Designing a minibinder against an acyl-CoA thioesterase

The target was an acyl-CoA thioesterase from Alphaproteobacteria, possibly a single domain of it. The site lay near its C-terminus, on a short helix and the loop that follows. All structures and binding outcomes here were computed, and none was measured.

Target sequence: MDDRPDHLADFAFTHPLRVRWAELDPQRIVFNAHYLTYFDVALSEYLRAIGCKSPEGLGQHGCDIVLAHAELDFRGSARQDDALTLAARVARLGRTSLTFRMGCFRGQQLLVAARMVYVNVTLGEHKPVPPPPAFLARILGFERIAPDGAATPPPA

Starting binder, 68 residues in two helices: SEEKAEELERLIANLIRLMEQFAEVMAELEEALEAAGEEEREYYEELMEAVSEVFMERIAERLERILQ

The two are predicted to dock like this:
Amino acid sequence: MDDRPDHLADFAFTHPLRVRWAELDPQRIVFNAHYLTYFDVALSEYLRAIGCKSPEGLGQHGCDIVLAHAELDFRGSARQDDALTLAARVARLGRTSLTFRMGCFRGQQLLVAARMVYVNVTLGEHKPVPPPPAFLARILGFERIAPDGAATPPPA
Amino acid sequence: SEEKAEELERLIANLIRLMEQFAEVMAELEEALEAAGEEEREYYEELMEAVSEVFMERIAERLERILQ
């Protein structure tokens, strides 16, 4: 995980979320596994915000992204009725991959930081393929901080 | 009014930032195109065209807000 913590202002995309009673563990804080669900919601809403909601954004090109790697840093705990802000940005573009930096904030406080790596794969066979240029263009035109690796050439 | 003047300043600042980001992304893609092998050039040319279309659309939308 990159040592520099993200600030909420780094993200062009944010999504409000209120913690529900059913998401709490016996210590009355959000059970850690639910943050993966929160970040999946963040991905879906991010894609909608750039006009590429899955599968319409990628499915028409015979592909979709799948989660290949997740790292989460738990820096604080969310409690019942906390008003949270989910945030997501594409921090790096690889040949077939997108690395998202995501955060779960309470106000300006980063409670959970995440690095989520998605790989674009063909439908059916799940063979890694470069994302369509139109898809990448929407990301590049959306982000406040330009993703690293925009210039990474695809292999021949 | 002061509130409307502040909103206009914010809209203009956002437009300027968007234009600066467009220039930065295109410069990076131009460098990639210059470094690319022959098979990769068409991909970067298509990407640069798509990026230009997205940014030009967003710039036009911001200009419309300013002109309101």
């Amino acid at each position: 995980m990159d040592d520099r913590p993200d600030h909420l202002a780094d993200f062009a995309f944010t999504h409000p979320l209120r913690v529900r009673w059913a998401e709490l563990d016996p210590q009355r804080i959000v059970f850690n596994a639910h943050y993966l669900t929160y970040f999946d919601v963040a991905l879906s809403e991010y894609l909608r915000a750039i006009g590429c909601k899955s599968p319409e954004g990628l499915g028409q090109h015979g592909c979709d992204i799948v989660l290949a790697h997740a790292e989460l840093d738990f820096r604080g705990s969310a409690r019942q009725d906390d008003a949270l802000t989910l945030a997501a940005r594409v921090a790096r573009l690889g040949r077939t991959s997108l690395t998202f930096r995501m955060g779960c904030f309470r106000g300006q406080q980063l409670l959970v930081a995440a690095r989520m790596v998605y790989v674009n794969v063909t439908l059916g066979e799940h063979k890694p393929v470069p994302p369509p240029p139109a898809f990448l263009a929407r990301i590049l035109g959306f982000e406040r901080i330009a993703p690293d690796g925009a210039a990474t050439p695809p292999p021949a | 009014s002061e509130e409307k003047a502040e909103e206009l300043e914010r809209l203009i600042a956002n437009l300027i930032r968007l234009m600066e980001q467009f220039a930065e992304v295109m410069a990076e893609l131009e460098e990639a195109l210059e470094a690319a092998g022959e098979e990769e050039r068409e991909y970067y040319e298509e990407l640069m065209e798509a990026v230009s279309e997205v940014f030009m659309e967003r710039i036009a939308e911001r200009l419309e807000r300013i002109l309101q």

At the start, the binder's second helix laid Y43, E46, L47, V51, V54, F55 and R58 along the target helix from P133 to G141. Binder residues Q21, A32 and Y44 met the loop beyond it. Each round altered the best design so far, called the parent.

Round 1 combined E40I and Y44F in the second helix. E40 had only grazed the target's tail, while Y44 had hydrogen-bonded to the backbone of target A151 and T152 and rested against A151, P153 and P154. Binding was evaluated for the pair, which was predicted to hurt it, so the parent stayed. The variant could not be placed reliably on the target. Losing the tyrosine hydroxyl may have mattered, but neither change was tried alone.

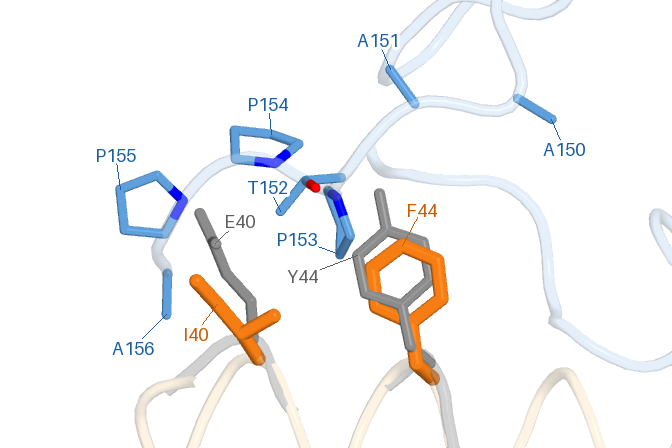
Y44F and E40I beside target A150 to A156, with old side chains in gray, new ones in orange and target residues in blue. Each close-up shows one of several predicted models, with close polar atoms joined by dashes; the text counts only contacts that most of the models share.

Round 2 tried Q21R in the first helix, where glutamine had hydrogen-bonded to the backbone of target E143. Scoring placed it above the parent in predicted binding, and it was kept. Arginine bonded to the backbone of both L140 and E143, probably because its longer side chain and multiple donors could span several carbonyl oxygens.

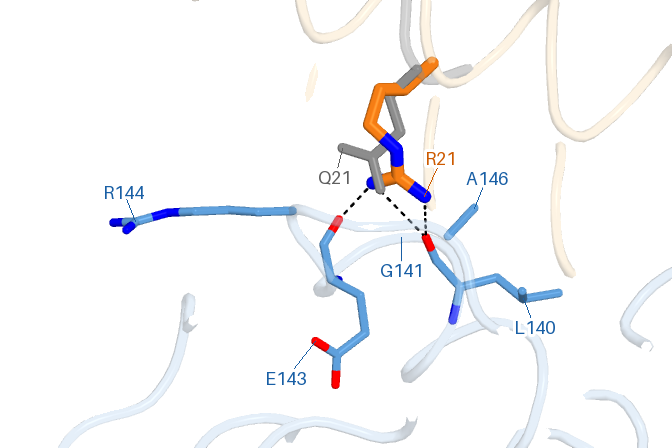
Q21R with target L140, G141, E143, R144 and A146.

Round 3 made L47Y in the second helix, where leucine had leaned on target P133. In terms of computed binding, this was an improvement, and it was carried forward. Tyrosine kept P133, reached target L136 and L140, and hydrogen-bonded to the A150 backbone, although binder A32 lost target A151. The ring apparently covered more of the helix's nonpolar face while its hydroxyl held the loop.

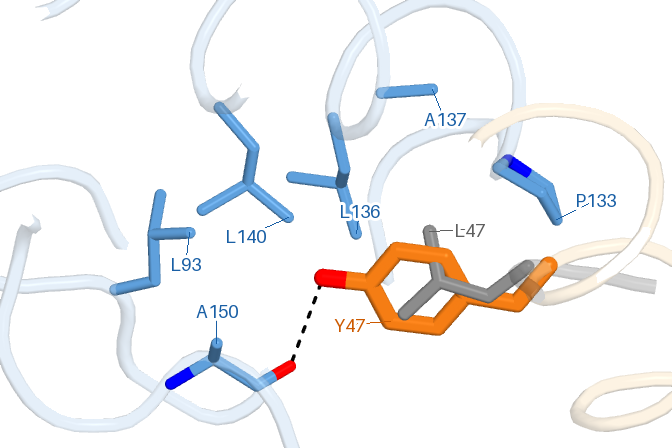
L47Y with target L93, P133, L136, L140 and A150.

Round 4 introduced R58N in the second helix, where arginine had hydrogen-bonded to the backbone of target G141. The variant was a stronger predicted binder and became the parent. Asparagine bonded to the same residue, while binder Y43 and V54 lost target P154 and R138, respectively. The contacts did not explain the gain, though a shorter side chain may cost less to hold still.

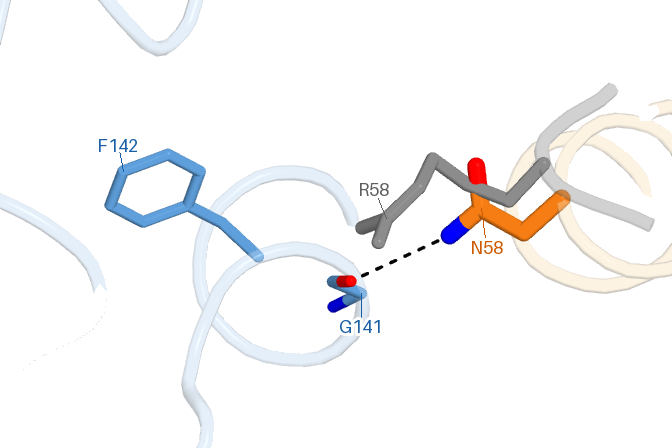
R58N near target G141 and F142.

Round 5 tested E64R, late in the second helix, where glutamate had no lasting target contact. When evaluated, the change neither helped nor hurt modelled binding, and it was left out. Arginine also stayed clear of the target, which probably explained why reversing the charge mattered little.

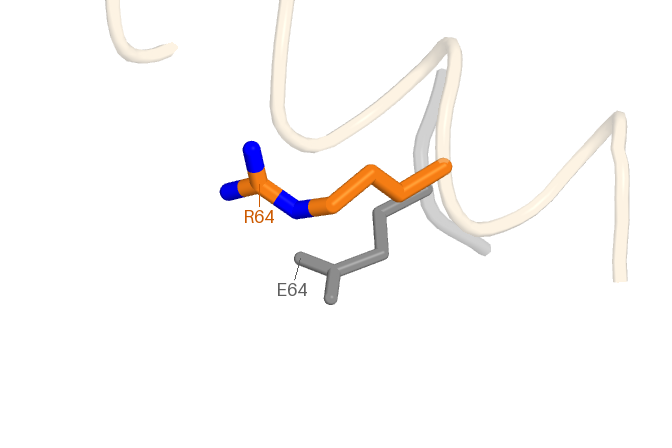
E64R, with no target residue close enough to draw.

Round 6 made E28A in the first helix, where glutamate had lain against target A151. Scoring put its expected binding above the parent's, and it was adopted. Alanine only brushed target A150 and A151. Binder R21 gained a bond to the target R144 backbone and V54 recovered target R138, while Y47 lost its bond to A150. Removing a charge from beside a nonpolar stretch may have let the loop settle more comfortably.

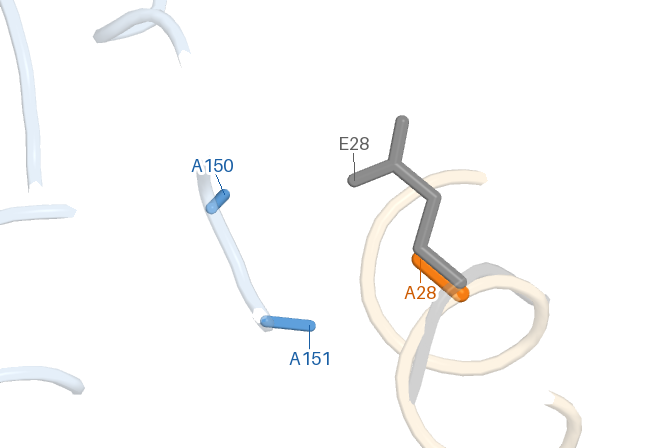
E28A beside target A150 and A151.

Round 7 paired R21N with L33H in the first helix. R21 had bonded to the backbone of target L140, E143 and R144 and touched A146, whereas L33 had no regular target partner. In predicted binding, the pair was a step backward and was dropped. N21 kept the E143 and R144 bonds but missed L140 and A146, and H33 remained off the target. Elsewhere, binder Y47 regained its A150 bond while E40 and Y43 lost contacts. Shorter reach at position 21 was a plausible cause, but histidine could also have disturbed the binder's own packing.

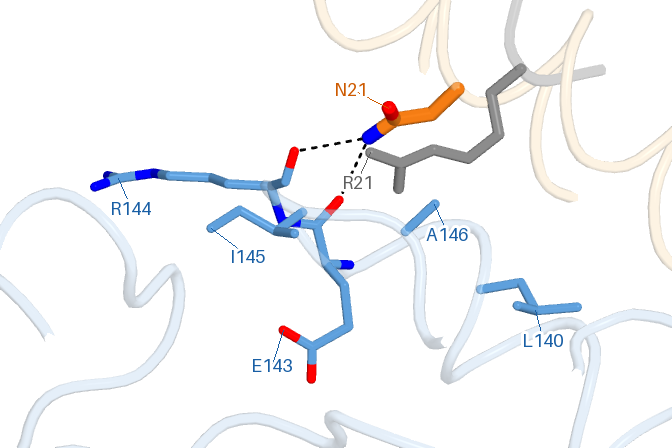
R21N with target L140 and E143 to A146.

Round 8 combined E46Q and R62A in the second helix. E46 had rested on target P133, and R62 had made no consistent contact. The variant was modelled as a stronger binder than the parent, and both changes were kept. Q46 only skimmed P133, and A62 stayed off the target. In the first helix, R17 gained bonds to the backbone of target G141 and E143, and L18 met G141. Binder E40, Y43 and Y44 each lost a contact. The binder may have shifted toward the end of the target helix, but neither change could be credited alone.

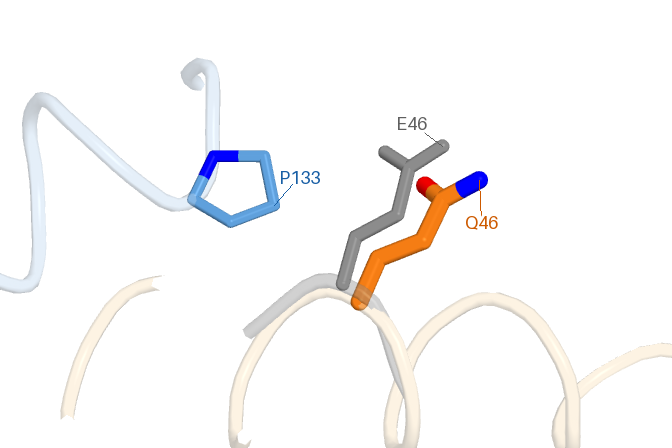
E46Q beside target P133.

Round 9 tried A5E near the binder's N-terminus, where alanine had been away from the interface. Evaluation predicted neither help nor harm to binding, and the parent stayed. Glutamate found no target partner either, and was presumably too distant to matter.

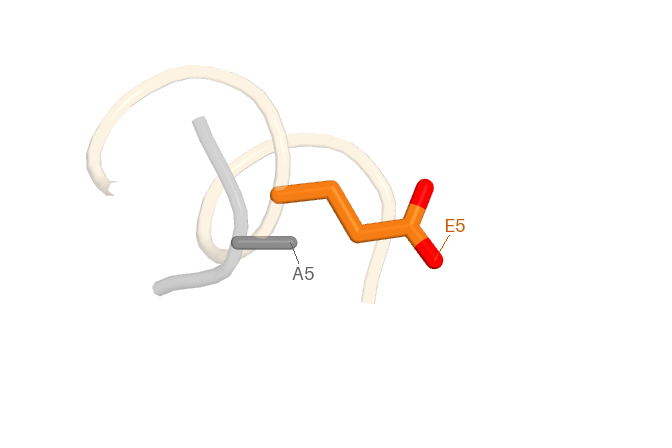
A5E, with no target residue near enough to show.

Round 10 made R17K, at the arginine that now bonded to the backbone of target G141 and E143. Scoring placed it below the parent in computed binding, and it was discarded. Lysine held no stable target contact, and binder L18, R21 and V25 each lost one, although Y43, Q46 and N58 each gained one. Positive charge alone seemed insufficient, since lysine lacks arginine's broad, flat array of donors.

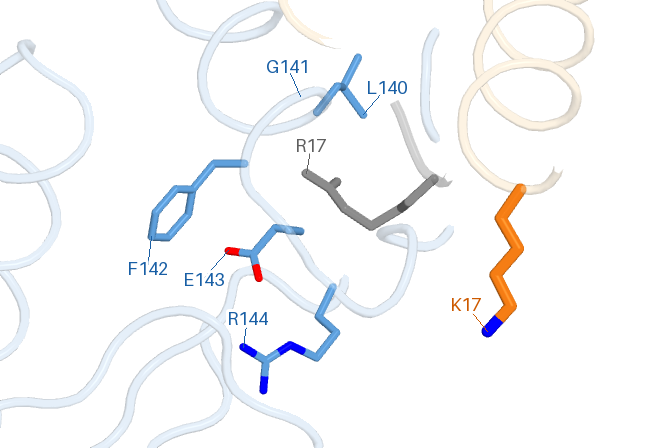
R17K with target L140 to R144.

Round 11 joined N14E in the first helix with E61D in the second. Neither old residue had steadily touched the target. In terms of expected binding, the pair was a setback and was not kept. The new residues also stayed off the target, but binder R17 and L18 lost their hold on target G141. This suggested an indirect effect of one or both changes.

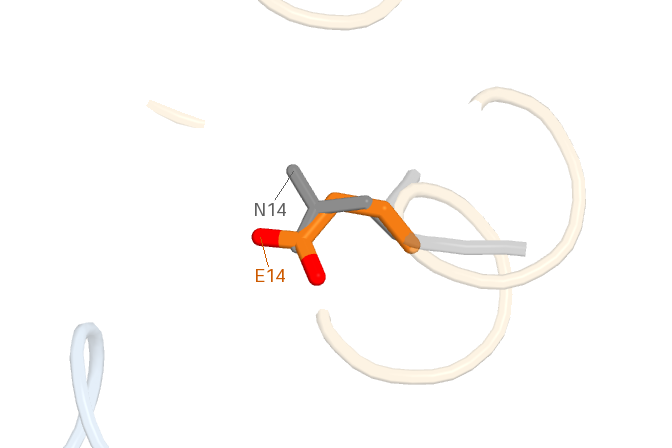
N14E, with no target residue in drawing range.

Round 12 introduced R21P, where arginine had bonded to the backbone of target L140, E143 and R144 and lain against A146. The variant was a far weaker predicted binder than the parent and was rejected. Proline made no lasting target contact. Binder R17 and L18 lost target G141 and A50 lost P133, despite some gains elsewhere along the second helix. Proline donates no hydrogen bonds, and it probably distorted the first helix as well.

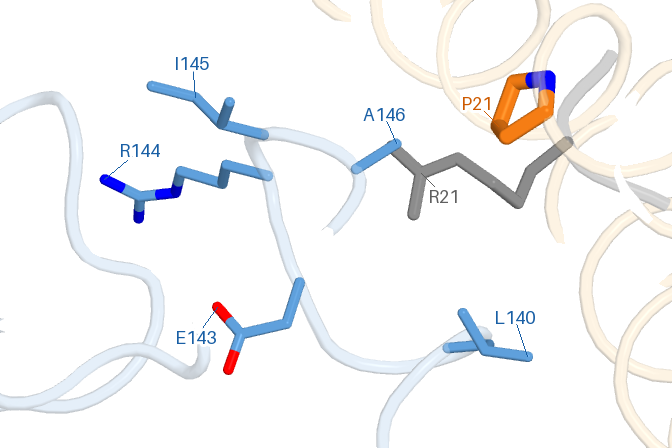
R21P with target L140 and E143 to A146.

Round 13 paired Y47T with E57Q in the second helix. In this parent, Y47 had covered target P133, L136 and L140 and bonded to the A150 backbone, while E57 had grazed target R138. On evaluation, the pair hurt modelled binding and was dropped. T47 scarcely reached P133, and Q57 had no steady partner, though binder Y43 and Q46 gained contacts. Losing the ring was the likelier cause, but it was not isolated.

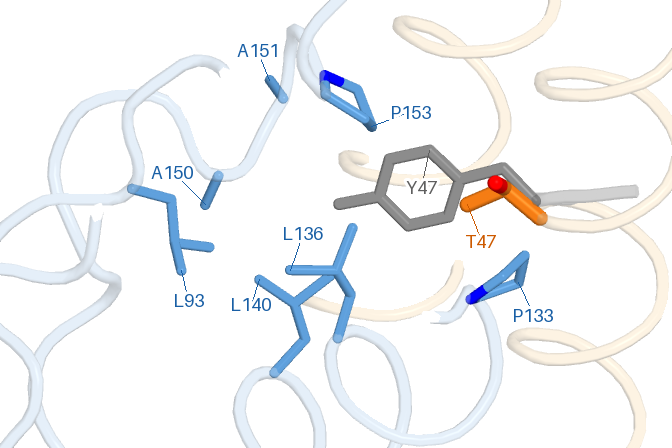
Y47T with target P133, L136, L140, A150 and their neighbors.

Round 14 made A50F in the second helix, where alanine had sat against target P133. Scoring put its predicted binding far below the parent's, so alanine stayed. Phenylalanine touched target P133 and A134, and binder Y43 and Y44 gained contacts, but R17 and L18 came away from target G141. A bulky ring in a tight spot may have levered the binder out of position.

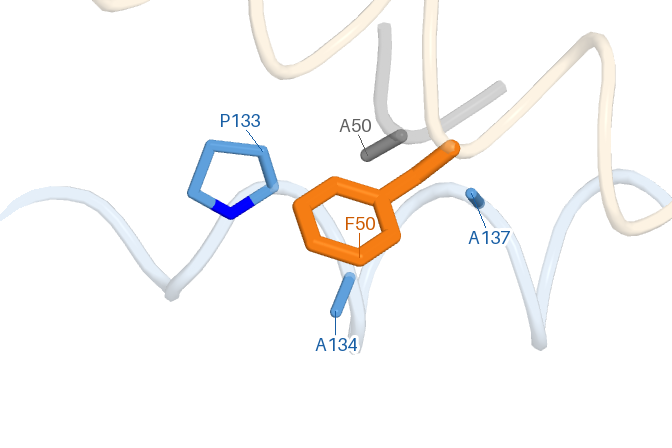
A50F with target P133, A134 and A137.

Round 15 tried V25R in the first helix, where valine had pressed against target L140. In computed binding, this was a large step backward, and it was discarded. R25 bonded to the backbone of target L140, E143 and R144 and touched A146, the partners of binder R21 in the parent. R21 now lay close to the like charge of target R144, R17 lost both its bonds, and L18 lost G141. Another arginine apparently crowded a site already served, while removing a nonpolar contact.

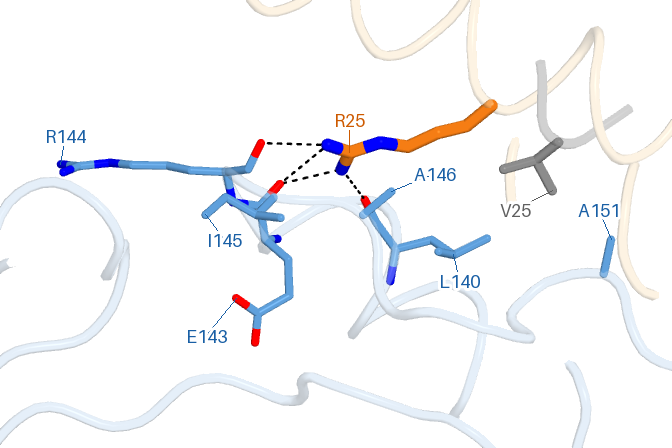
V25R with target L140, E143 to A146 and A151.

Round 16 tested E40D, early in the second helix, where glutamate no longer had a regular target contact. The variant was about the same as the parent in predicted binding and was not adopted. Aspartate was equally unengaged, so shortening this acidic side chain probably altered little.

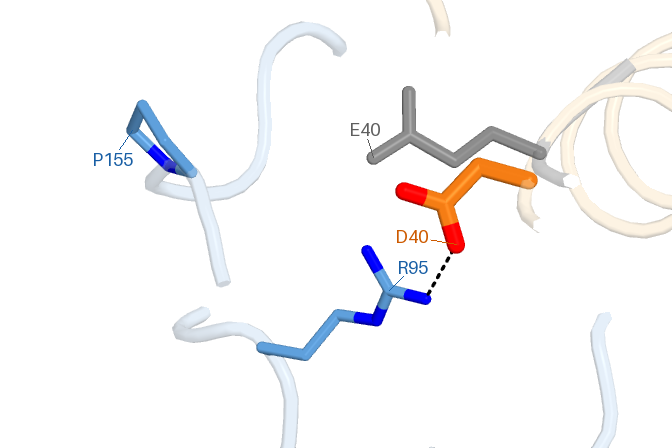
E40D with target R95 and P155.

Round 17 made V25I, again at the valine resting on target L140. Binding was evaluated and was predicted to suffer, so valine stayed. Isoleucine still touched L140, but binder R17 and L18 lost target G141. Even one extra carbon may have been too much for this space.

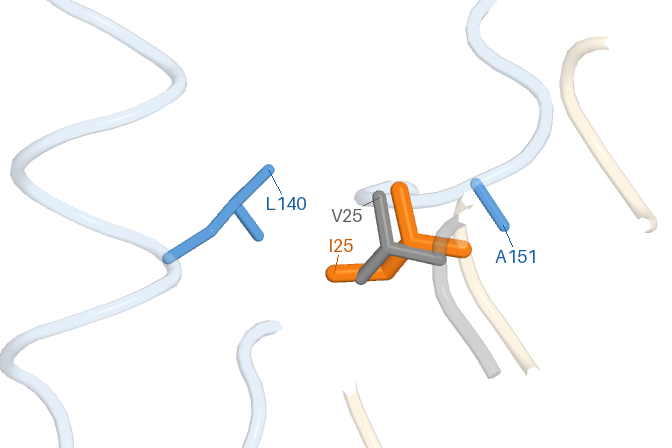
V25I with target L140 and A151.

The best design was the one from round 8, carrying Q21R, E28A, E46Q, L47Y, R58N and R62A. Its predicted binding was far better than that of the starting design, and its interface was modelled with confidence.

Final binder: SEEKAEELERLIANLIRLMERFAEVMAALEEALEAAGEEEREYYEQYMEAVSEVFMENIAEALERILQ

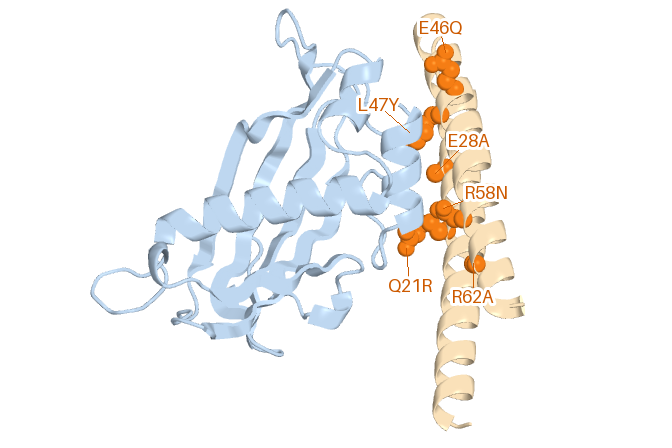
The final complex, with the target in pale blue, the binder in pale orange and side chains that differ from the start as orange spheres.

The predictions favored a binder that offered hydrogen bonds to the target backbone where the helix gave way to the loop. Arginines at binder positions 17 and 21 did this, together reaching target L140, G141, E143 and R144. They also favored tyrosine at position 47, covering target P133, L136 and L140 and bonding to A150. Around these lay compact nonpolar side chains, with V25 on target L140, A50 on P133, and V51 and V54 on A137. Binder L18 and F55 closed over target G141, while L29 and A32 met target A151 and T152. Alanine was preferred to glutamate at position 28, and asparagine to arginine at 58.

The predictions argued against extra bulk at positions 25 and 50, lysine at 17 and proline at 21. Shortening residue 21 or 47, or removing the hydroxyl of Y44, also fared worse, though only in paired changes. Single changes at positions 5, 40 and 64, away from the interface, made little difference. Several weaker predicted binders gained local contacts while R17 and L18 slipped off target G141, so a new contact seemed worthwhile only when that grip survived.